The target is a bacterial HicB-like antitoxin domain-containing protein.

Target sequence: MLYPAYVHIGDDQHAHGVTIPDFPGCFSAADEWEDLPHMIQEAAEVYFEGEDMPVPAPTPLEQLAANPEYQGGVWLLVDIDLSKLKVKAKRVNITMSENLLHEIDRYAEQYHMTRSGLLAQAADQYIHRKQSA

Starting antibody Fv (H: and L: mark its sequentially numbered heavy and light chains; unprefixed residues are the target's): VH: QVQLVQSGAEVKKPGASVKVSCKASGYTFRYSAINWVRQAPGQGLEWMGLIILFFGFTNYAQKLQGRVTMTTDTSTSTAYMELRSLRSDDTAVYYCARGKGPRGLEYWGQGTLVTVSS VL: DIQMTQSPSSLSASVGDRVTITCKASQNTLGYSGWYQQKPGKAPKRLIYSVSNLDSGVPSRFSGSGSGTEFTLTISNLQPEDFATYYCQQLYSTKFTFGQGTKLEIK

In silico complex, binder last:
């Protein structure tokens, strides 16, 4: 899955430093550009190792790029293999209308997602949307 | 398993600098962040900044920009926090702390009292 | 930076009481919030991480809840050892921010 990564470009004395906005407190770095995708994947795997929470969905790059707190670096889209992240899911029972569930299942099938994956992503996006109150 | 051991208490005059050390043992993940948090007498916790132990990336609290420098010695797994141009209101206990991002700050050093007095 | 407003700043209660401490953040923190207990002369101790997960060894009378910008710590059936100062904490991007603290004292 593609995630925005914010890269502070290094030089002869400094590694390329990376933050992943959707993974707060997740840091990676590499001395060489060619190593950076591997180092980012490793950092994500360690970040989620033994965690009991779902992996956050990626935030649209347009939204992140508009944030003035990101300065002095460049944006990169990185493919993170989520199947290698150690995430514990909790089983819950929910009730919803049959029509809505059918729409959820059709959408999930179209985009190669699970029912629970789609619901978790949708809930995460709704919870973290900007609110006026 | 993870332990953070800090350097001892210091007494400084206004205008001086102080450098506090934090030795990490146990787990030494390359991208581990050491956070520095201070607490003035009778006051709350104030986050000062962080450093990534093995490659020196830093992010400082805006209030302290220009006065604080954080460094590491990767060969000893030690982080350092240096605060310059000390003032009396820098009197505080300085903590190093570490955690895995989703879990906040799980491991704390014992604290280092820095007293700034004339 | 995220601004944190923790309330109340102090609270008097008796053993056996139920108390609630509230923390409001200036921005949505994606659920990376926690609660810390501090006793005099000691480093803070993590109680709750990721809104509602109890740290190992924390009694079940402690609970956390909330979402978006508002988070609460509830302590039911207060015990003598629970009288301490409590801090909320938020993680946003790479920065931690603490609430100003709530001193919980025995009445």

All structures and outcomes here are computed, not measured in experiments.

What happens when two glycines gain side chains, in H:G101T/L:G31A? H:G101 grazes P24 and Y47, while L:G31 has no steady contact.

Result: Predicted binding is essentially unchanged, so the starting design remains the current lead. The threonine packs on G25 and the alanine on M53, but lost packing on V46 and E51 may cancel the gain.

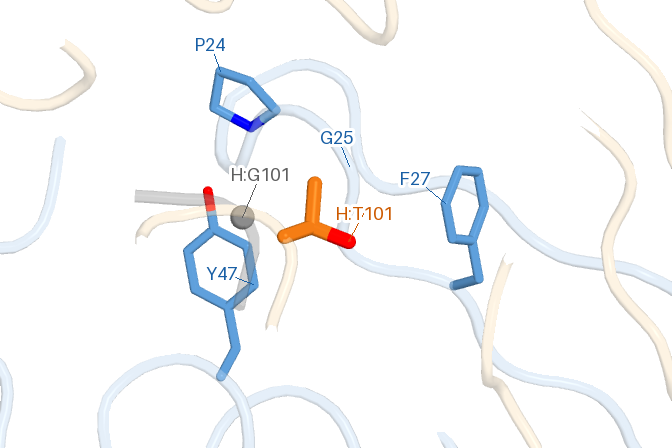
H:G101T near P24, G25 and Y47, with the old side chain gray, the new one orange and target residues blue. Dashes in these pictures mark polar contacts in a single prediction; the text counts only contacts that most of the models share.

How does H:F29S/H:F55Y fare? The phenylalanines rest on V46 and A29, respectively.

Result: The mutant outperforms in silico and becomes the current lead. H:S29 lets go of V46, while H:Y55 stays on A29. No new contact explains the gain, but a ring at H:29 appears dispensable.

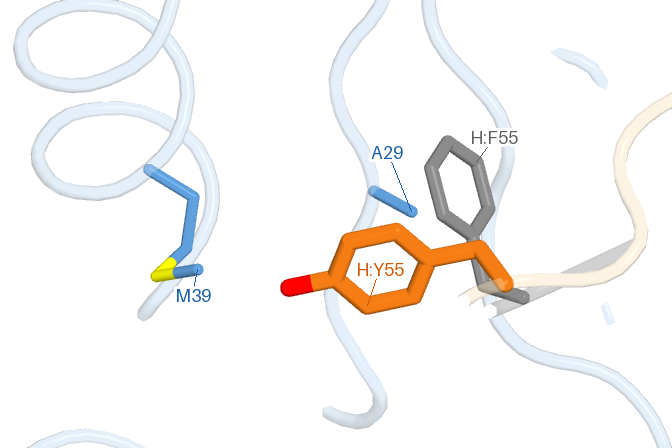
H:F55Y near A29 and M39, with the old binder laid onto the new pose.

What about H:S29Y/H:I52L? The serine makes no lasting contact, and the isoleucine packs on F27.

Result: Predicted affinity rises, and both swaps carry forward. H:Y29 reaches V46, H:L52 holds F27, and H:Y31 also packs on F27. Better hydrophobic fit is plausible, though neither swap can be credited alone.

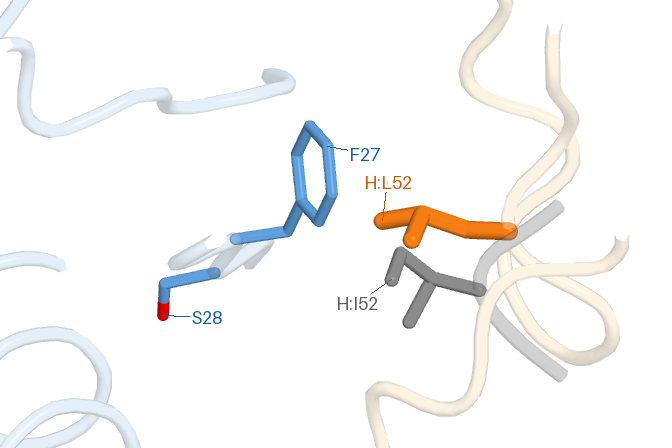
H:I52L beside F27 and S28.

Can polar side chains serve in H:Y27R/L:L91Q? The tyrosine lies against H112 and M113, and the leucine against P24.

Result: Predicted binding is weaker, so the current lead stays. Both replacements only skim the target, and hydrogen bonds to Y47 from H:K100 and L:Y32 disappear. Giving up nonpolar packing is the likely cost.

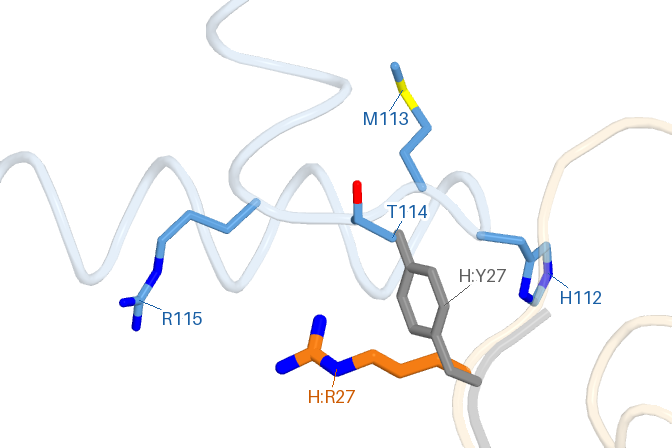
H:Y27R near H112, M113 and T114.

What does H:Y31W/L:S93N/L:T94D do? H:Y31 packs on F27, S28 and A43 and hydrogen-bonds to E42 and the M39 backbone. L:S93 bonds to Y70 and the G25 backbone, while L:T94 touches T19 and F27.

Result: The trio is computed to be favorable and joins the current lead. H:W31 spreads over S28, A29, M39, A43 and V46, still bonding to E42. L:D94 bonds to the G25 backbone and packs on F27, while L:N93 makes only glancing contact. The larger ring may suit this mostly nonpolar patch, though its effect is not isolated.

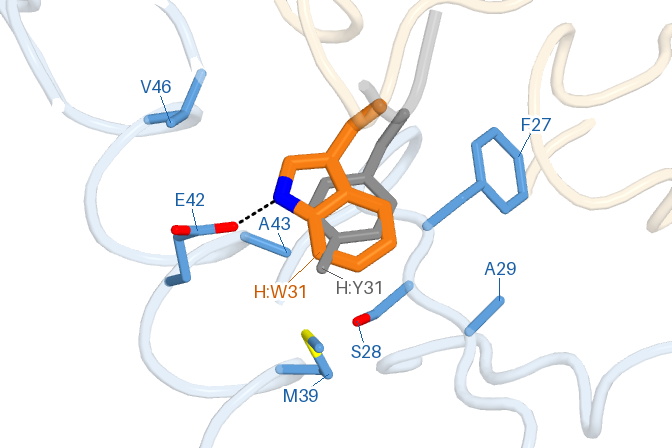
H:Y31W among S28, A29, M39, E42, A43 and V46.

Next, how does H:Y55K/H:K100T perform? H:Y55 covers A15 and A29. H:K100 packs on Y47, forms a salt bridge with E51, and bonds to the backbone of V46, Y47 and E49.

Result: These swaps are expected to hurt and are dropped. H:K55 gains a salt bridge with D31, but H:T100 loses steady contact altogether. Threonine probably lacks the reach and charge to engage that cluster of oxygens.

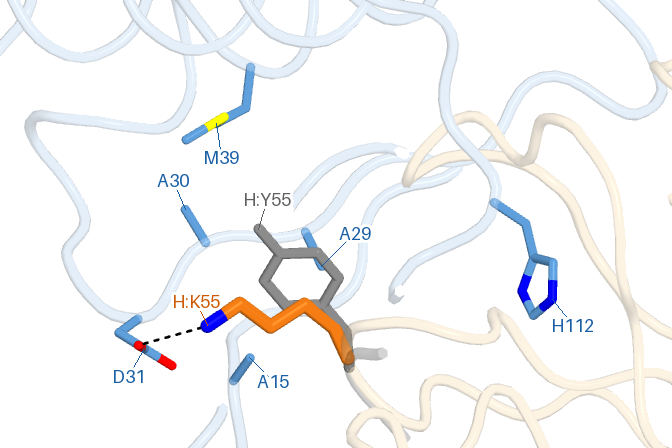
H:Y55K near A15, A29 and D31.

Are other rings interchangeable in H:Y29F/H:Y55H? The first tyrosine contacts V46, the second A15 and A29.

Result: Predicted affinity falls sharply, and the lead keeps both tyrosines. H:F29 still meets V46, but H:H55 loses A15, and H:K100 loses its bond to the Y47 backbone. These modest changes do not fully explain so large a drop.

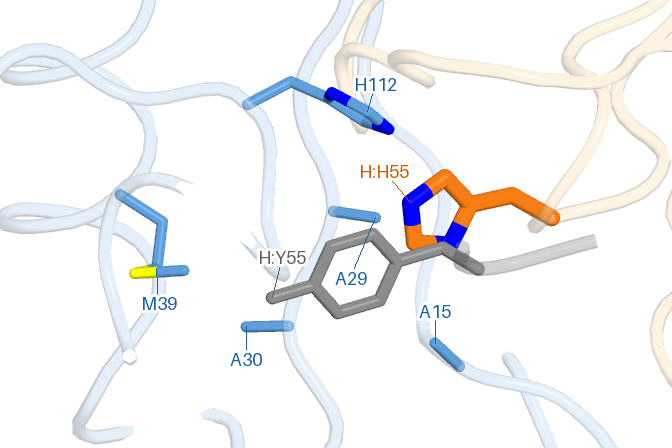
H:Y55H near A15 and A29.

What follows from H:R103H/L:D94T? The arginine pairs with E51 and bonds to the G50 backbone; the aspartate engages G25 and F27.

Result: The mutant badly underperforms in silico and is set aside. H:H103 hydrogen-bonds to E51 without a salt bridge, L:T94 trades G25 for T19, and H:K100 releases V46 and Y47. Mostly neutral histidine may be a poor partner for E51, though the lost G25 bond could also matter.

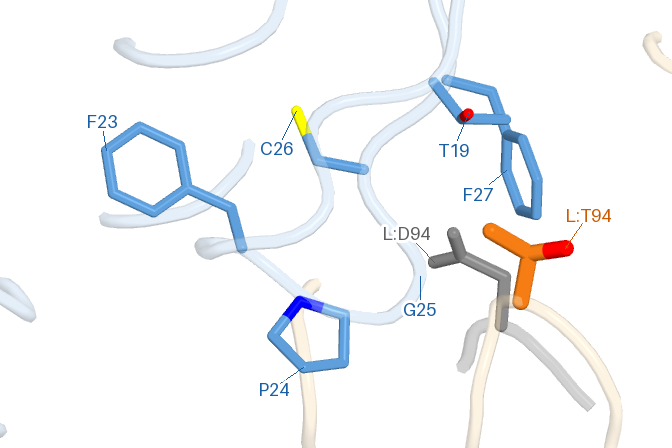
L:D94T beside T19, G25 and F27.

And H:Y55E/L:D94S? The tyrosine sits on A15 and A29, while the aspartate bonds to G25 and leans on F27.

Result: The pair is computed to be unfavorable, leaving the lead unchanged. L:S94 preserves the aspartate's contacts, whereas H:E55 loses A15. A carboxylate may suit this alanine surface less well than a ring.

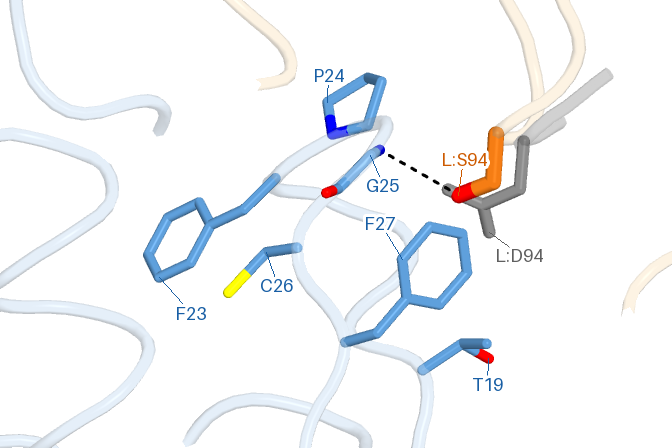
L:D94S beside G25 and F27.

Where does H:Y29N/H:G101T take the design? H:Y29 packs on V46, and H:G101 just brushes G25.

Result: Predicted binding is stronger, making this the current lead. H:N29 hardly touches V46, while H:T101 settles against G25. Threonine may fill space beside that glycine, but it brought no net gain alongside L:G31A, so context seems to matter.

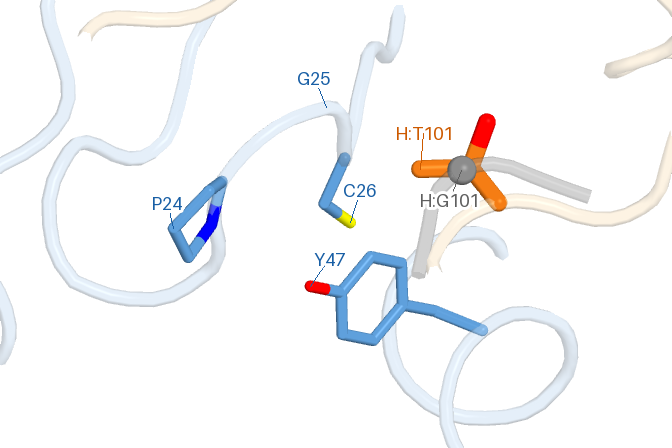
H:G101T near P24, G25 and C26.

What is the effect of H:N29D/H:W31N/L:D94Y? H:N29 grazes V46, H:W31 spans the patch from S28 to V46, and L:D94 holds G25 and F27.

Result: Predicted affinity falls steeply, and none of the swaps is kept. The pose shifts, H:D29 and H:N31 make only faint contact, and L:Y94 packs on T19 and F27 without bonding to G25. H:K100 also loses its salt bridge. Removing the broad tryptophan surface plausibly unseats the antibody.

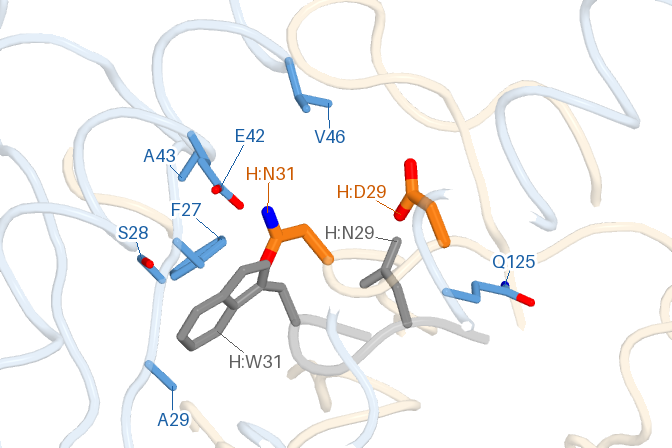
H:W31N and H:N29D near F27, S28, A43 and V46.

How about H:F57K/L:N93L/L:D94V? H:F57 packs on H8, G17, T19 and F27. L:N93 now hydrogen-bonds to E69 and Y70, and L:D94 to the G25 backbone.

Result: The combination is expected to hurt considerably, so the lead stands. H:K57 bonds to the A15 backbone but abandons H8 and T19. L:L93 bonds to G25 through its backbone, yet neither it nor L:V94 can make side-chain hydrogen bonds. New contacts with Y111, Q121 and D124 apparently cannot compensate.

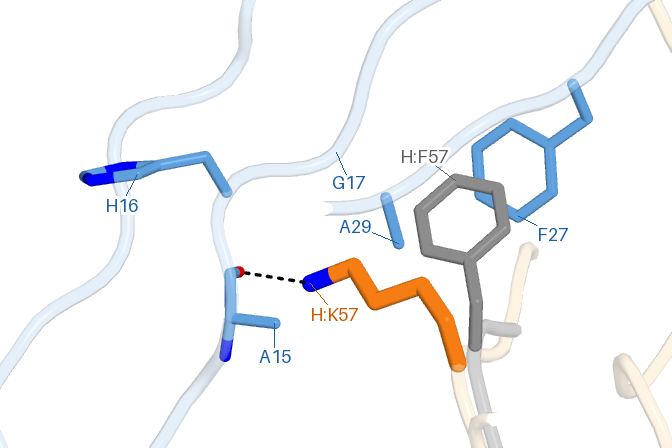
H:F57K near A15, G17 and F27, with the old binder laid onto the new pose.

What does the light chain make of L:Y32N/L:N93Q? The tyrosine packs on P24 and M53, and the asparagine bonds to E69 and Y70.

Result: This mutant underperforms in silico and goes no further. Both new residues barely meet the target. Asparagine is probably too small to cover P24 and M53, while glutamine's extra length may misplace its amide.

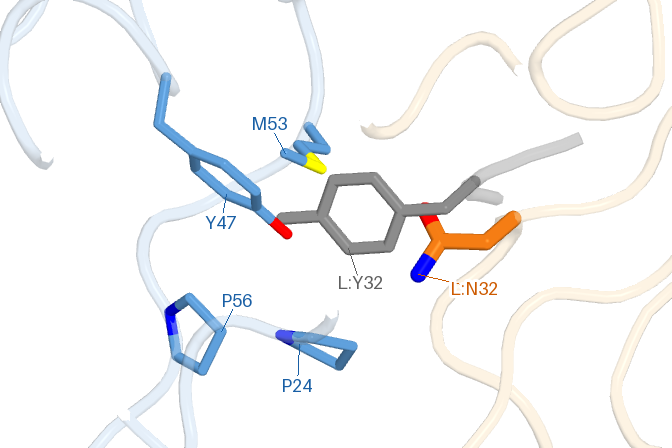
L:Y32N near P24 and M53.

What comes of H:L52V/H:P102N/H:R103K? The leucine touches F27, the proline packs on Y47 and M53, and the arginine lies along E51 in a salt bridge.

Result: Predicted binding is much weaker, and the lead is retained. H:V52 keeps F27, but H:N102 loses M53, and H:K103 keeps the salt bridge without the packing. Charge alone seems insufficient, and removing proline may loosen the loop.

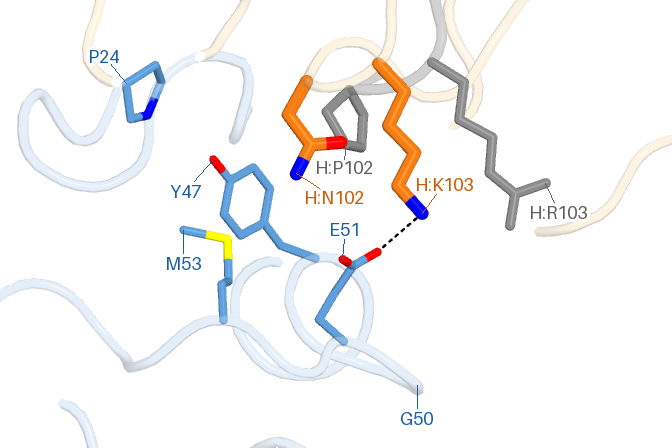
H:P102N and H:R103K near Y47, E51 and M53.

How does H:R30K/H:L50F compare? H:R30 packs on M39 and forms a salt bridge with E42, while H:L50 rests on F27.

Result: Predicted affinity falls, so neither swap is adopted. H:K30 retains the salt bridge but loses M39, H:F50 stays on F27, and H:W31 slips off A29. Arginine's broader side chain may fit better, or the added ring may crowd its neighbors.

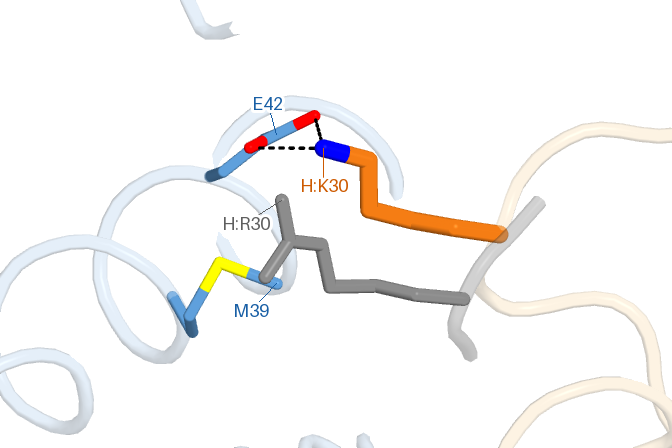
H:R30K beside M39 and E42.

The best design overall carries H:F29N/H:Y31W/H:I52L/H:F55Y/H:G101T/L:S93N/L:T94D, and its predicted binding is far stronger than the starting design's.

Final sequence: VH: QVQLVQSGAEVKKPGASVKVSCKASGYTNRWSAINWVRQAPGQGLEWMGLILLFYGFTNYAQKLQGRVTMTTDTSTSTAYMELRSLRSDDTAVYYCARGKTPRGLEYWGQGTLVTVSS VL: DIQMTQSPSSLSASVGDRVTITCKASQNTLGYSGWYQQKPGKAPKRLIYSVSNLDSGVPSRFSGSGSGTEFTLTISNLQPEDFATYYCQQLYNDKFTFGQGTKLEIK

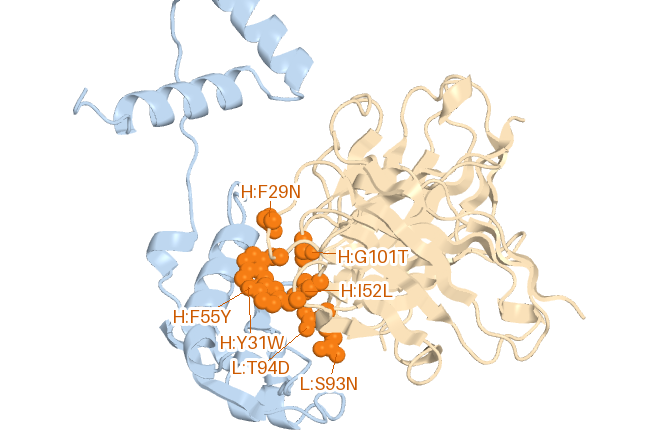
The final complex, with the target pale blue, the binder pale orange and changed side chains as orange spheres.

The predictions favor broad nonpolar coverage: tryptophan at H:31 over M39, A43 and V46, tyrosine at H:55 on A29, and leucines at H:50 and H:52 with phenylalanine at H:57 around F27. L:Y32, L:L91 and H:P102 cover the P24, Y47 and M53 surface, with a small threonine at H:101 against G25.

They also favor long, positive side chains facing the glutamates: H:R30 at E42, and H:K100 and H:R103 at E51. Short polar residues suit L:93 and L:94, bonding to E69, Y70 and the G25 backbone, while H:29 needs no ring.

The changes to avoid, judging from swaps made in combination, are replacing the main packing residues with polar ones, removing positive charge near E51, and assuming that lysine can stand in for arginine.